The target was a bacterial NADAR domain-containing protein.

Target sequence: MRRIGNITAFFGAADVLSNWHPCHFTYHEVAFTSTEQFMMYAKAMLFDDHDTASKILAASLPREQKRLGRAVRGFDNASWERCRESIMFVGCREKFRQNAELAAVLRDTGSSVLVEASPYDRIWGVGLGETDPRLADSSNWQGLNLLGKTLMRVRDVLFPQ

Starting nanobody binder (VHH), numbered sequentially along the chain: EVQLQESGGGLVQAGGSLRLSCAASGSFLGLYRSGWYRQAPGKQREVVAVISVTEKINYVDSVKGRFTISRDNAKNTVYLQMNSLKPEDTAVYYCNVRELLARAKGEWGKGTLVTVSS

Predicted starting complex, target first:
């Protein structure tokens, strides 16, 4: 994690705020090892692809979980776009609610703007890497930062001021 | 935890219309499979209409063309528009919602009575 003025930028599995960070949480009696696994499992269940959902739960690596999520049968982008932020909120909320040491890292970001500094992801991240000087000014961002926005919502719910 | 409030039931003459509402609080209904069920006196509860999380819709044959289920995500509410009502539609109507990833039964409303007079 890197602080840039009022911005906290994060990227990669070593960062607690990353969807690829190893954790353990349960939701409706199903166990998850990352937020990525939760997201891809929920995506498969959204489109009734139970075979892919089972493979996602059996996959230990976020890279494989993501690959399986790209193969979900019956995918409809309009339905996914309508649901994906609510799904991410539930996954992130449970990750931090069930893991006090991880929740402390989220709390300690204070009121800073959380940014997924991914050069590859323009939906969940900002399309700029952690070392890109353009991160400092949000007018330069190349992505929606839906993960950063979701994490700020979860921070507000778990640590109300 | 989702909480449900049903409304819109009442007495109506055959051929008339009613609109049932099921307002949810505590969770976003867009992640829920939602449905309307009914139970006539002395009968088992039966499905009337279901709308999936992806907005696929199914009706029991006896109401097709007369009833329309819909979900308004901005109002967090599921509706059942009931047109061309018949005496055999007389029942207590129940809302049920079940979250996308839940494996158990969903949450039920308390029901609203619809009486269709001849």
């Amino acid at each position: 994690m890197r602080r840039i003025g009022n911005i906290t930028a994060f990227f990669g599995a070593a960062d607690v705020l990353s969807n690829w960070h190893p954790c353990h949480f349960t939701y409706h009696e199903v166990a998850f090892t990352s937020t990525e696994q939760f997201m891809m499992y929920a995506k498969a269940m959204l489109f009734d692809d139970h075979d892919t959902a089972s493979k996602i739960l059996a996959a230990s690596l976020p890279r494989e979980q993501k690959r399986l999520g790209r193969a979900v049968r019956g995918f409809d982008n309009a339905s996914w776009e309508r649901c994906r932020e609510s799904i991410m909120f539930v996954g992130c909320r449970e990750k931090f609610r069930q893991n006090a040491e991880l929740a402390a890292v989220l709390r300690d970001t204070g009121s800073s703007v959380l940014v997924e500094a991914s050069p590859y992801d323009r939906i969940w991240g900002v399309g700029l890497g952690e070392t890109d000087p353009r991160l400092a000014d949000s007018s330069n961002w190349q992505g929606l930062n839906l993960l950063g926005k979701t994490l700020m919502r979860v921070r507000d719910v778990l640590f109300p001021q | 935890e989702v909480q449900l409030q049903e409304s819109g039931g009442g007495l109506v003459q055959a051929g008339g219309s009613l609109r049932l509402s099921c307002a949810a609080s505590g969770s976003f209904l867009g992640l829920y499979r939602s449905g309307w069920y009914r139970q006539a006196p002395g009968k088992q509860r039966e499905v009337v209409a279901v709308i999936s999380v992806t907005e696929k819709i199914n009706y029991v044959d006896s109401v097709k063309g007369r009833f329309t289920i819909s979900r308004d995500n901005a109002k967090n509410t599921v509706y059942l528009q009931m047109n061309s009502l018949k005496p055999e539609d007389t029942a207590v109507y129940y809302c049920n919602v079940r979250e996308l990833l839940a494996r158990a039964k969903g949450e039920w409303g308390k029901g609203t009575l619809v009486t269709v007079s001849s």

Nothing was measured in the laboratory, and every structure and effect described here is a computed prediction.

The first mutant carried asparagine in place of binder Leu31, a CDR1 residue that rested against the target's helical Cys83, Ser86 and Ile87. The replacement was predicted to weaken the interaction. Asn31 hydrogen-bonded to Ser86 but lost Cys83 and Ile87, suggesting that the polar bond did not repay the loss of nonpolar contact. The starting design remained the current lead.

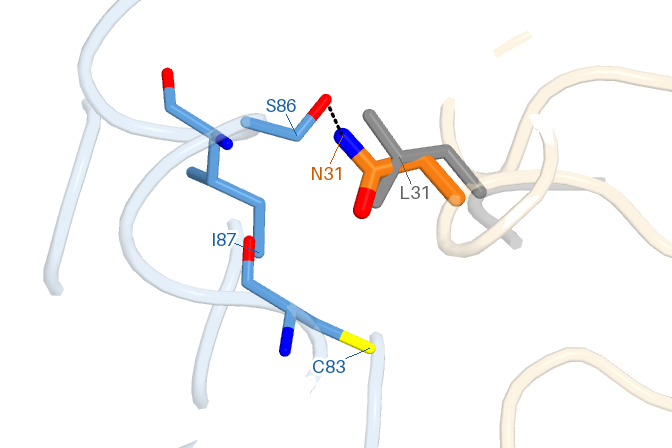
Asparagine in place of binder Leu31 near target Cys83, Ser86 and Ile87, with the old side chain gray, the new one orange and target residues blue. In every panel, a dashed line is a polar contact in that particular model; the text counts only contacts that most of the models share.

Leucine was next tested in place of binder Glu55, which formed a salt bridge from CDR2 to target Arg82. Predicted binding surpassed that of the current lead, and Leu55 was carried forward. It lay against Arg82, whose side chain offers a nonpolar stretch as well as a charge. Covering that stretch may have been worth more than an ion pair competing with water.

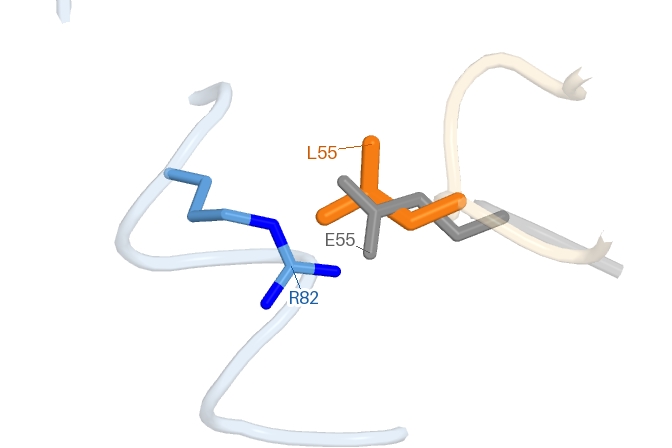
Leucine in place of binder Glu55, beside target Arg82.

Another mutant combined tryptophan in place of binder Phe28 with leucine in place of Thr54. In the current lead, Phe28 (CDR1) touched target Ser86, while Thr54 (CDR2) met Leu46 and Ser79 and made a backbone hydrogen bond with Arg82. Modelled binding appeared unchanged, and neither replacement was kept. Trp28 still touched only Ser86. Leu54 retained Leu46 and added Phe47 but gave up Ser79 and the hydrogen bond, possibly an even exchange.

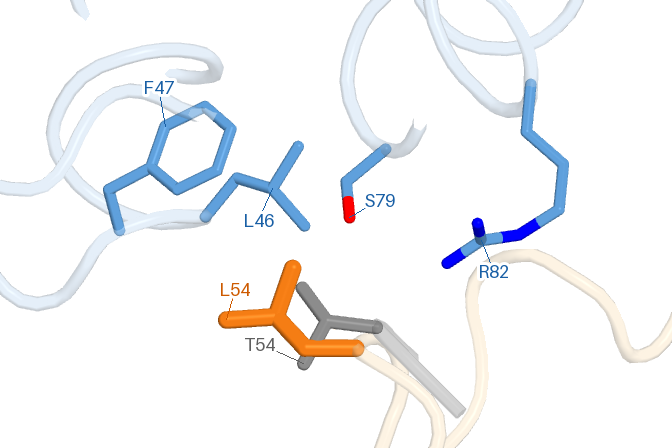
Leucine in place of binder Thr54, with target Leu46, Phe47, Ser79 and Arg82.

Histidine was introduced in place of binder Leu100, a CDR3 residue leaning on target Leu46. This was predicted to be detrimental relative to the current lead, which stood. His100 contacted Met45 and Leu46 and hydrogen-bonded to the Ala42 backbone. Elsewhere, however, binder Phe28 lost Ser86 and binder Glu99 no longer lay against Tyr27, so a local gain may have unsettled the wider fit.

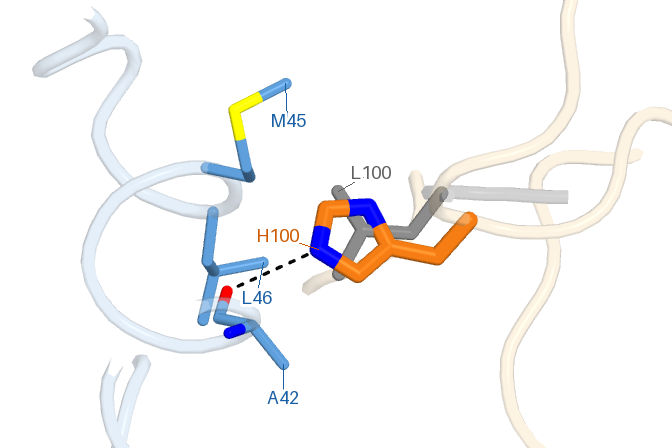
Histidine in place of binder Leu100, with target Ala42, Met45 and Leu46.

Serine was then tested in place of both binder Thr54 and Arg103. Thr54 engaged target Leu46, Ser79 and Arg82, whereas Arg103, in CDR3, only grazed His28 and Glu29. The mutant was predicted to be a poorer binder than the current lead and was dropped. Ser54 kept Ser79 and the backbone bond with Arg82 but lost Leu46, and Ser103 had no stable partner, although binder Leu100 gained Met45. Removing threonine's methyl group may have cost useful contact, but the two replacements were not separated.

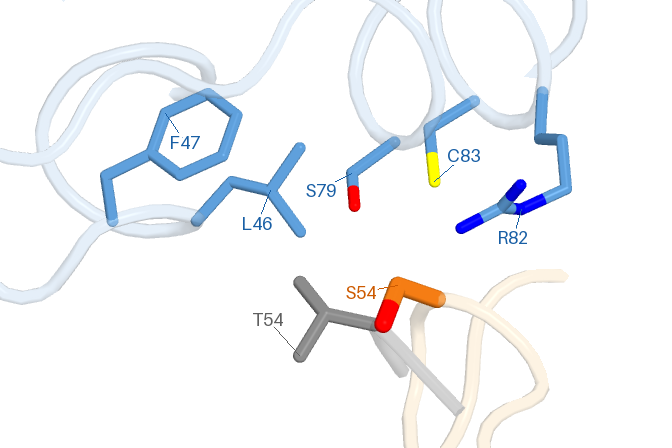
Serine in place of binder Thr54, with target Leu46, Phe47, Ser79, Arg82 and Cys83.

The next mutant had leucine in place of binder Gly26, a CDR1 residue with no persistent target contact, and arginine in place of Thr54, the neighbor of target Leu46, Ser79 and Arg82. Of the mutant and the current lead, the better predicted binder was the mutant, and both replacements were adopted. Arg54 lay along Leu46, Phe47 and Ser79, hydrogen-bonded to the Leu46 backbone and formed a salt bridge with the loop residue Asp48. Its long, positively tipped chain plausibly served the nonpolar patch and the acid together. Leu26 made no steady contact, though an indirect contribution could not be excluded.

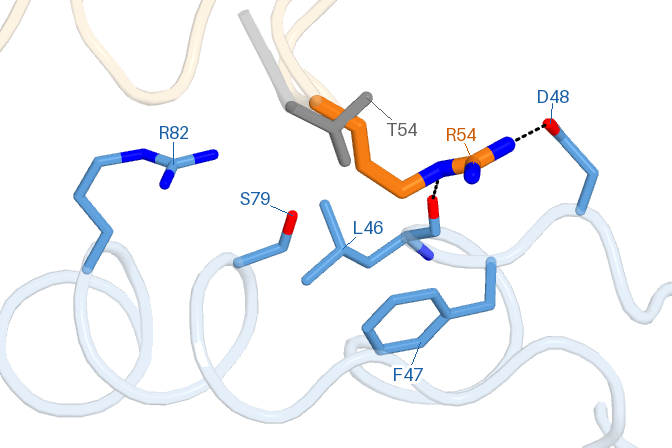
Arginine in place of binder Thr54, with target Leu46, Phe47, Asp48, Ser79 and Arg82.

Tryptophan in place of binder Leu55 was paired with methionine in place of Ala102 in CDR3. The original residues rested on target Arg82 and His28, respectively. The pair was predicted to weaken the interaction greatly and was not retained. Trp55 and Met102 kept the same partners, so the contacts did not explain the loss. Either larger side chain may have been difficult to accommodate.

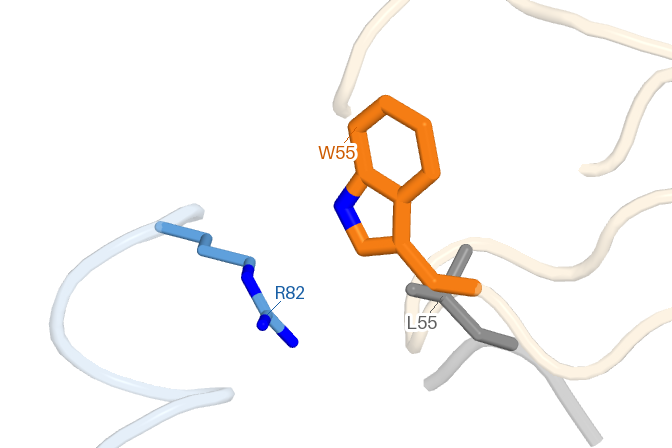
Tryptophan in place of binder Leu55, beside target Arg82.

Histidine was examined in place of binder Leu31, which still contacted target Cys83, Ser86 and Ile87. Computed binding trailed that of the current lead, so leucine stayed. His31 preserved those contacts and added a hydrogen bond to Ser86. Together with the asparagine result, this suggested that the patch preferred leucine's shape and nonpolar character to a hydrogen-bonding group.

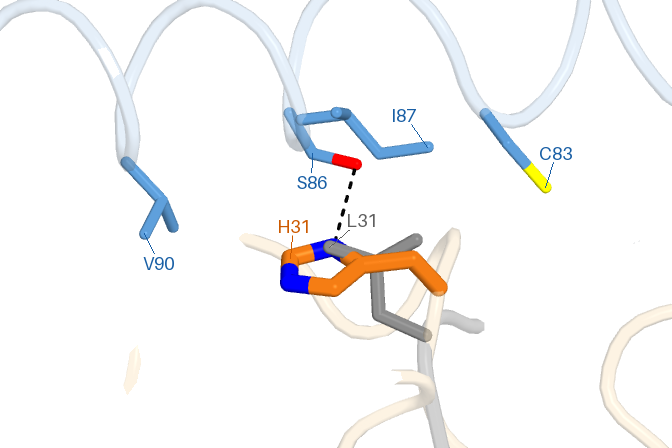
Histidine in place of binder Leu31, with target Cys83, Ser86, Ile87 and Val90.

A further mutant carried asparagine in place of binder Gly30 and lysine in place of Arg98. Gly30, in CDR1, brushed target Cys83, and Arg98, in CDR3, had no stable target contact. Modelled binding appeared improved, and this mutant became the current lead. Asn30 hydrogen-bonded to Ser86 and the Arg82 backbone, while Lys98 remained without a partner. Binder Phe28 also gained Val90, and Leu100 gained Met45. The new amide was the likelier contributor, since it added polar bonds without sacrificing Leu31, but it was not tested alone.

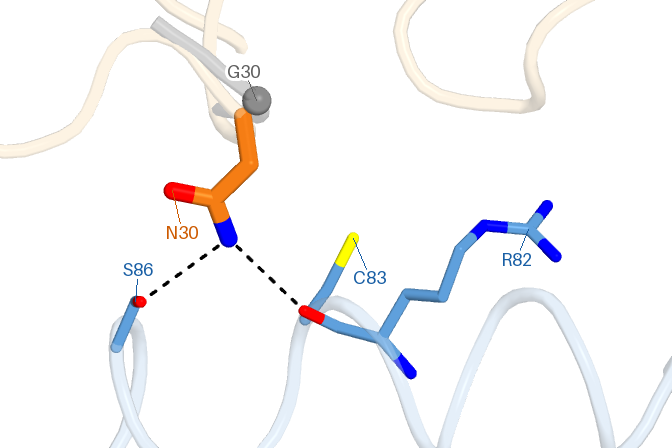
Asparagine in place of binder Gly30, with target Arg82, Cys83 and Ser86.

Tyrosine in place of binder Leu55 was combined with threonine in place of Leu101. Leu55 adjoined target Arg82, and Leu101, in CDR3, nestled among Tyr27, Phe38, Tyr41, Ala42 and Met45. The combination was predicted to be detrimental, and the current lead was kept. Tyr55 scarcely reached Arg82. Thr101 made a backbone hydrogen bond with Tyr41 but lost Tyr27 and Met45, probably underfilling this hydrophobic pocket. Binder Glu99 also lost its hydrogen bonds to Tyr27 and His28, and Asn30 its bond to Arg82. New contacts from binder Ser27 to Arg93 and from Leu100 to Ala42 evidently did not compensate.

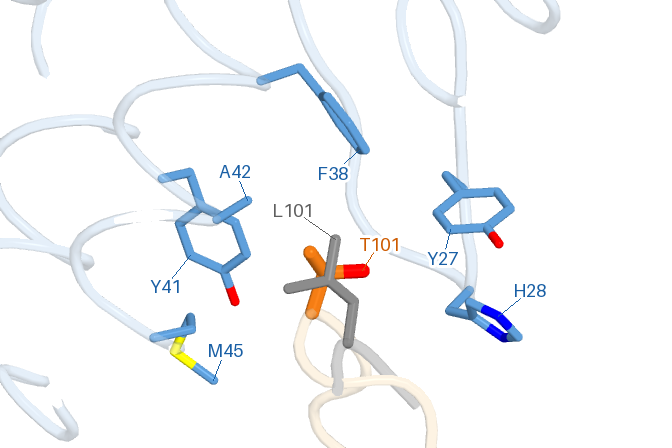
Threonine in place of binder Leu101, with target Tyr27, His28, Phe38, Tyr41, Ala42 and Met45.

Valine in place of binder Leu31 was tested with isoleucine in place of Val53. Leu31 spanned target Cys83, Ser86 and Ile87, and Val53, in CDR2, touched Leu46. The mutant was expected to bind less well than the current lead and was set aside. Ile53 kept Leu46, but Val31 reached only Cys83, while binder Phe28 picked up Arg153 and Leu100 picked up Ala42. Position 31 thus seemed to need length as well as hydrophobicity, although Ile53 may have shared responsibility.

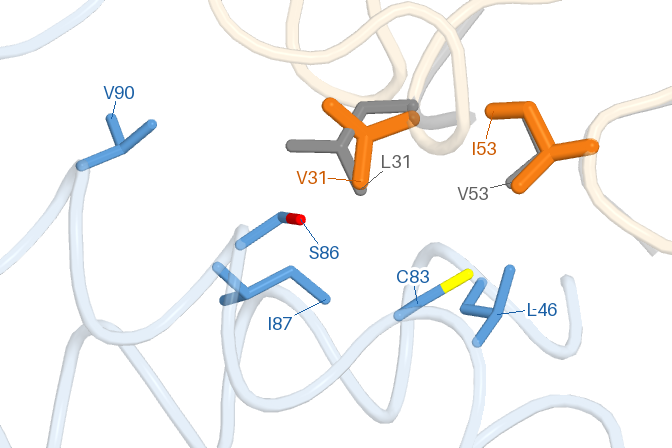
Valine in place of binder Leu31 and isoleucine in place of Val53, with target Leu46, Cys83, Ser86, Ile87 and Val90.

Asparagine in place of binder Leu31 was revisited alongside tyrosine in place of Phe28. Phe28 now lay on target Ser86, Phe89 and Val90, next to Leu31 on Cys83, Ser86 and Ile87. Of the two designs, the better predicted binder was the current lead, which was retained. Tyr28 exchanged Val90 for contact and a hydrogen bond with Arg153. Asn31 bonded to the side chain and backbone of Ser86 but again lost Cys83 and Ile87. Binder Asn30 lost its own bond to Ser86, perhaps through competition, and Leu100 lost Met45. The new polar bonds apparently did not offset these losses.

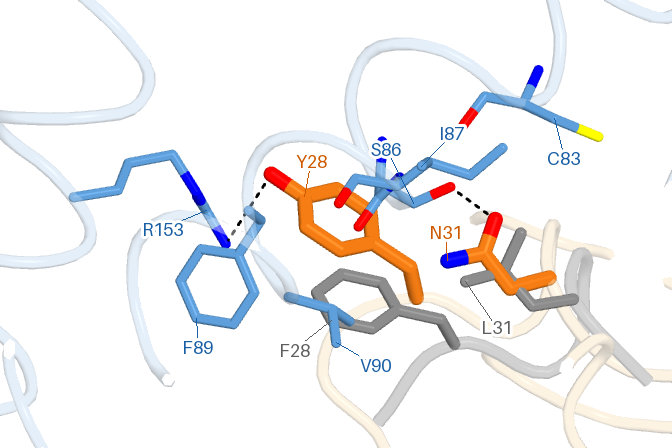
Tyrosine in place of binder Phe28 and asparagine in place of Leu31, with target Cys83, Ser86, Ile87, Phe89, Val90 and Arg153.

Tyrosine was introduced in place of binder Leu100, which by then contacted target Met45 and Leu46. It was predicted to leave the interaction essentially unaltered and was not adopted. Tyr100 kept both partners, touched Ala42 and hydrogen-bonded to its backbone. Histidine had made a similar bond in an earlier lead, so this bond seemed to offer little, although the site could accept an aromatic ring.

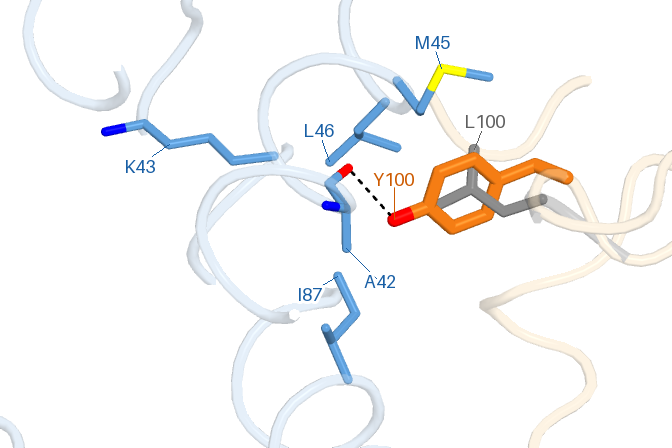
Tyrosine in place of binder Leu100, with target Ala42, Lys43, Met45, Leu46 and Ile87.

Leucine was tested in place of binder Arg103, which made only glancing contact with target His28 and Val30. Predicted binding resembled that of the current lead, and arginine stayed. Leu103 settled against Val30, but this peripheral contact was probably too small to matter.

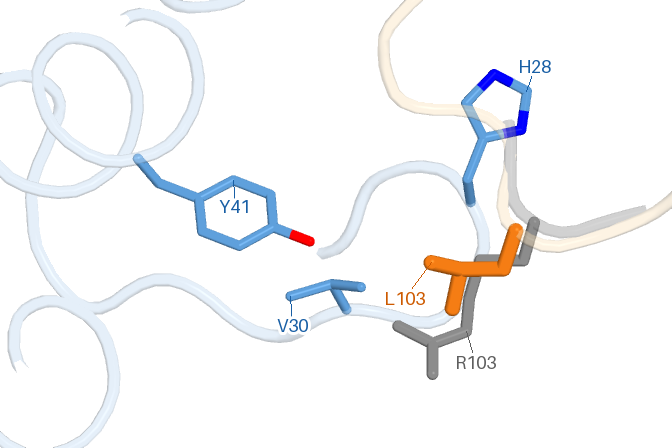
Leucine in place of binder Arg103, with target His28, Val30 and Tyr41.

Another mutant had valine in place of binder Glu99, a CDR3 residue that lay against target Tyr27 and hydrogen-bonded to both Tyr27 and His28. Modelled binding appeared sharply reduced, and the replacement was rejected. Val99 touched both residues, but its side chain could bond to neither, and binder Leu101 lost Met45. The carboxylate therefore seemed to anchor CDR3 in a way that nonpolar contact could not.

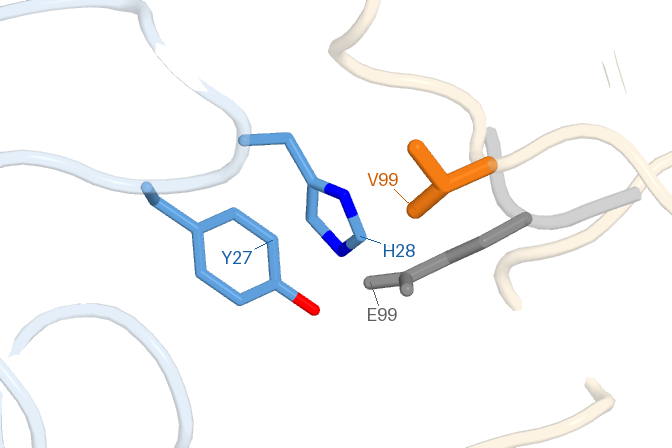
Valine in place of binder Glu99, with target Tyr27 and His28.

Glycine in place of binder Phe28 was combined with tryptophan in place of Leu101. Phe28 covered target Ser86, Phe89 and Val90, while Leu101 occupied the pocket of Tyr27, Phe38, Tyr41, Ala42 and Met45. The pair was predicted to be strongly detrimental relative to the current lead and was discarded. Gly28 had no lasting contact. Trp101 gained His28 and Ile87 but lost Tyr41 and Met45, suggesting that the bulky ring sat differently in the pocket. Either replacement could have caused the decline.

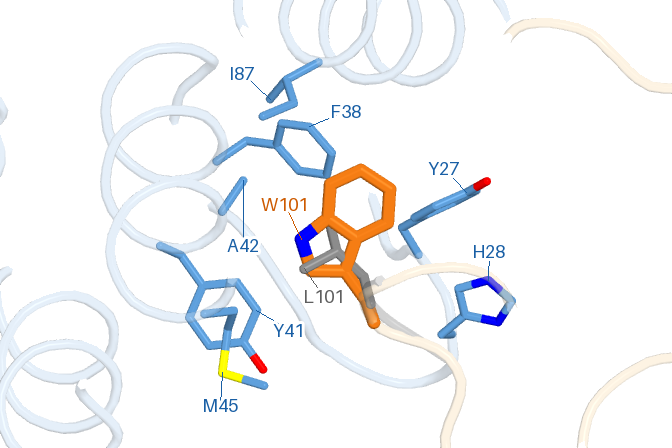
Tryptophan in place of binder Leu101, with target Tyr27, His28, Phe38, Tyr41, Ala42, Met45 and Ile87.

The best design overall carried Leu26, Asn30, Arg54, Leu55 and Lys98. It was predicted to bind far better than the starting nanobody, and its interface was modelled with confidence.

Final sequence: EVQLQESGGGLVQAGGSLRLSCAASLSFLNLYRSGWYRQAPGKQREVVAVISVRLKINYVDSVKGRFTISRDNAKNTVYLQMNSLKPEDTAVYYCNVKELLARAKGEWGKGTLVTVSS

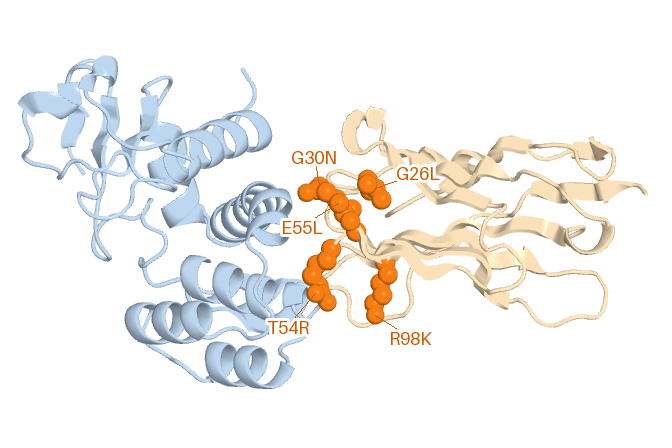
The final complex, with the target pale blue, the binder pale orange and side chains that differ from the start shown as orange spheres.

Overall, the predictions favored well-fitted nonpolar side chains on the target's helices, supported by polar groups at specific positions. In CDR3, they favored binder Glu99 bonding to target Tyr27 and His28, leucine or tyrosine at position 100 over Met45 and Leu46, and Leu101 in the pocket lined by Phe38 and Tyr41. In CDR1, they favored Leu31 on target Cys83, Ser86 and Ile87, an aromatic residue at position 28 near Phe89 and Val90, and Asn30 bonding to Arg82 and Ser86. In CDR2, they favored Val53 on target Leu46, a long, positive Arg54 reaching Asp48, and leucine over glutamate at position 55 beside Arg82. The evidence for positions 28, 30, 53, 54 and 101 came only from paired replacements.

The predictions argued against polar residues at binder position 31, histidine at 100 and removal of the carboxylate at 99. Less certainly, they disfavored shortening position 31, stripping the ring from 28, enlarging 55 or 102, and making 101 much smaller or larger. Added hydrogen bonds appeared useful only where the existing fit was preserved.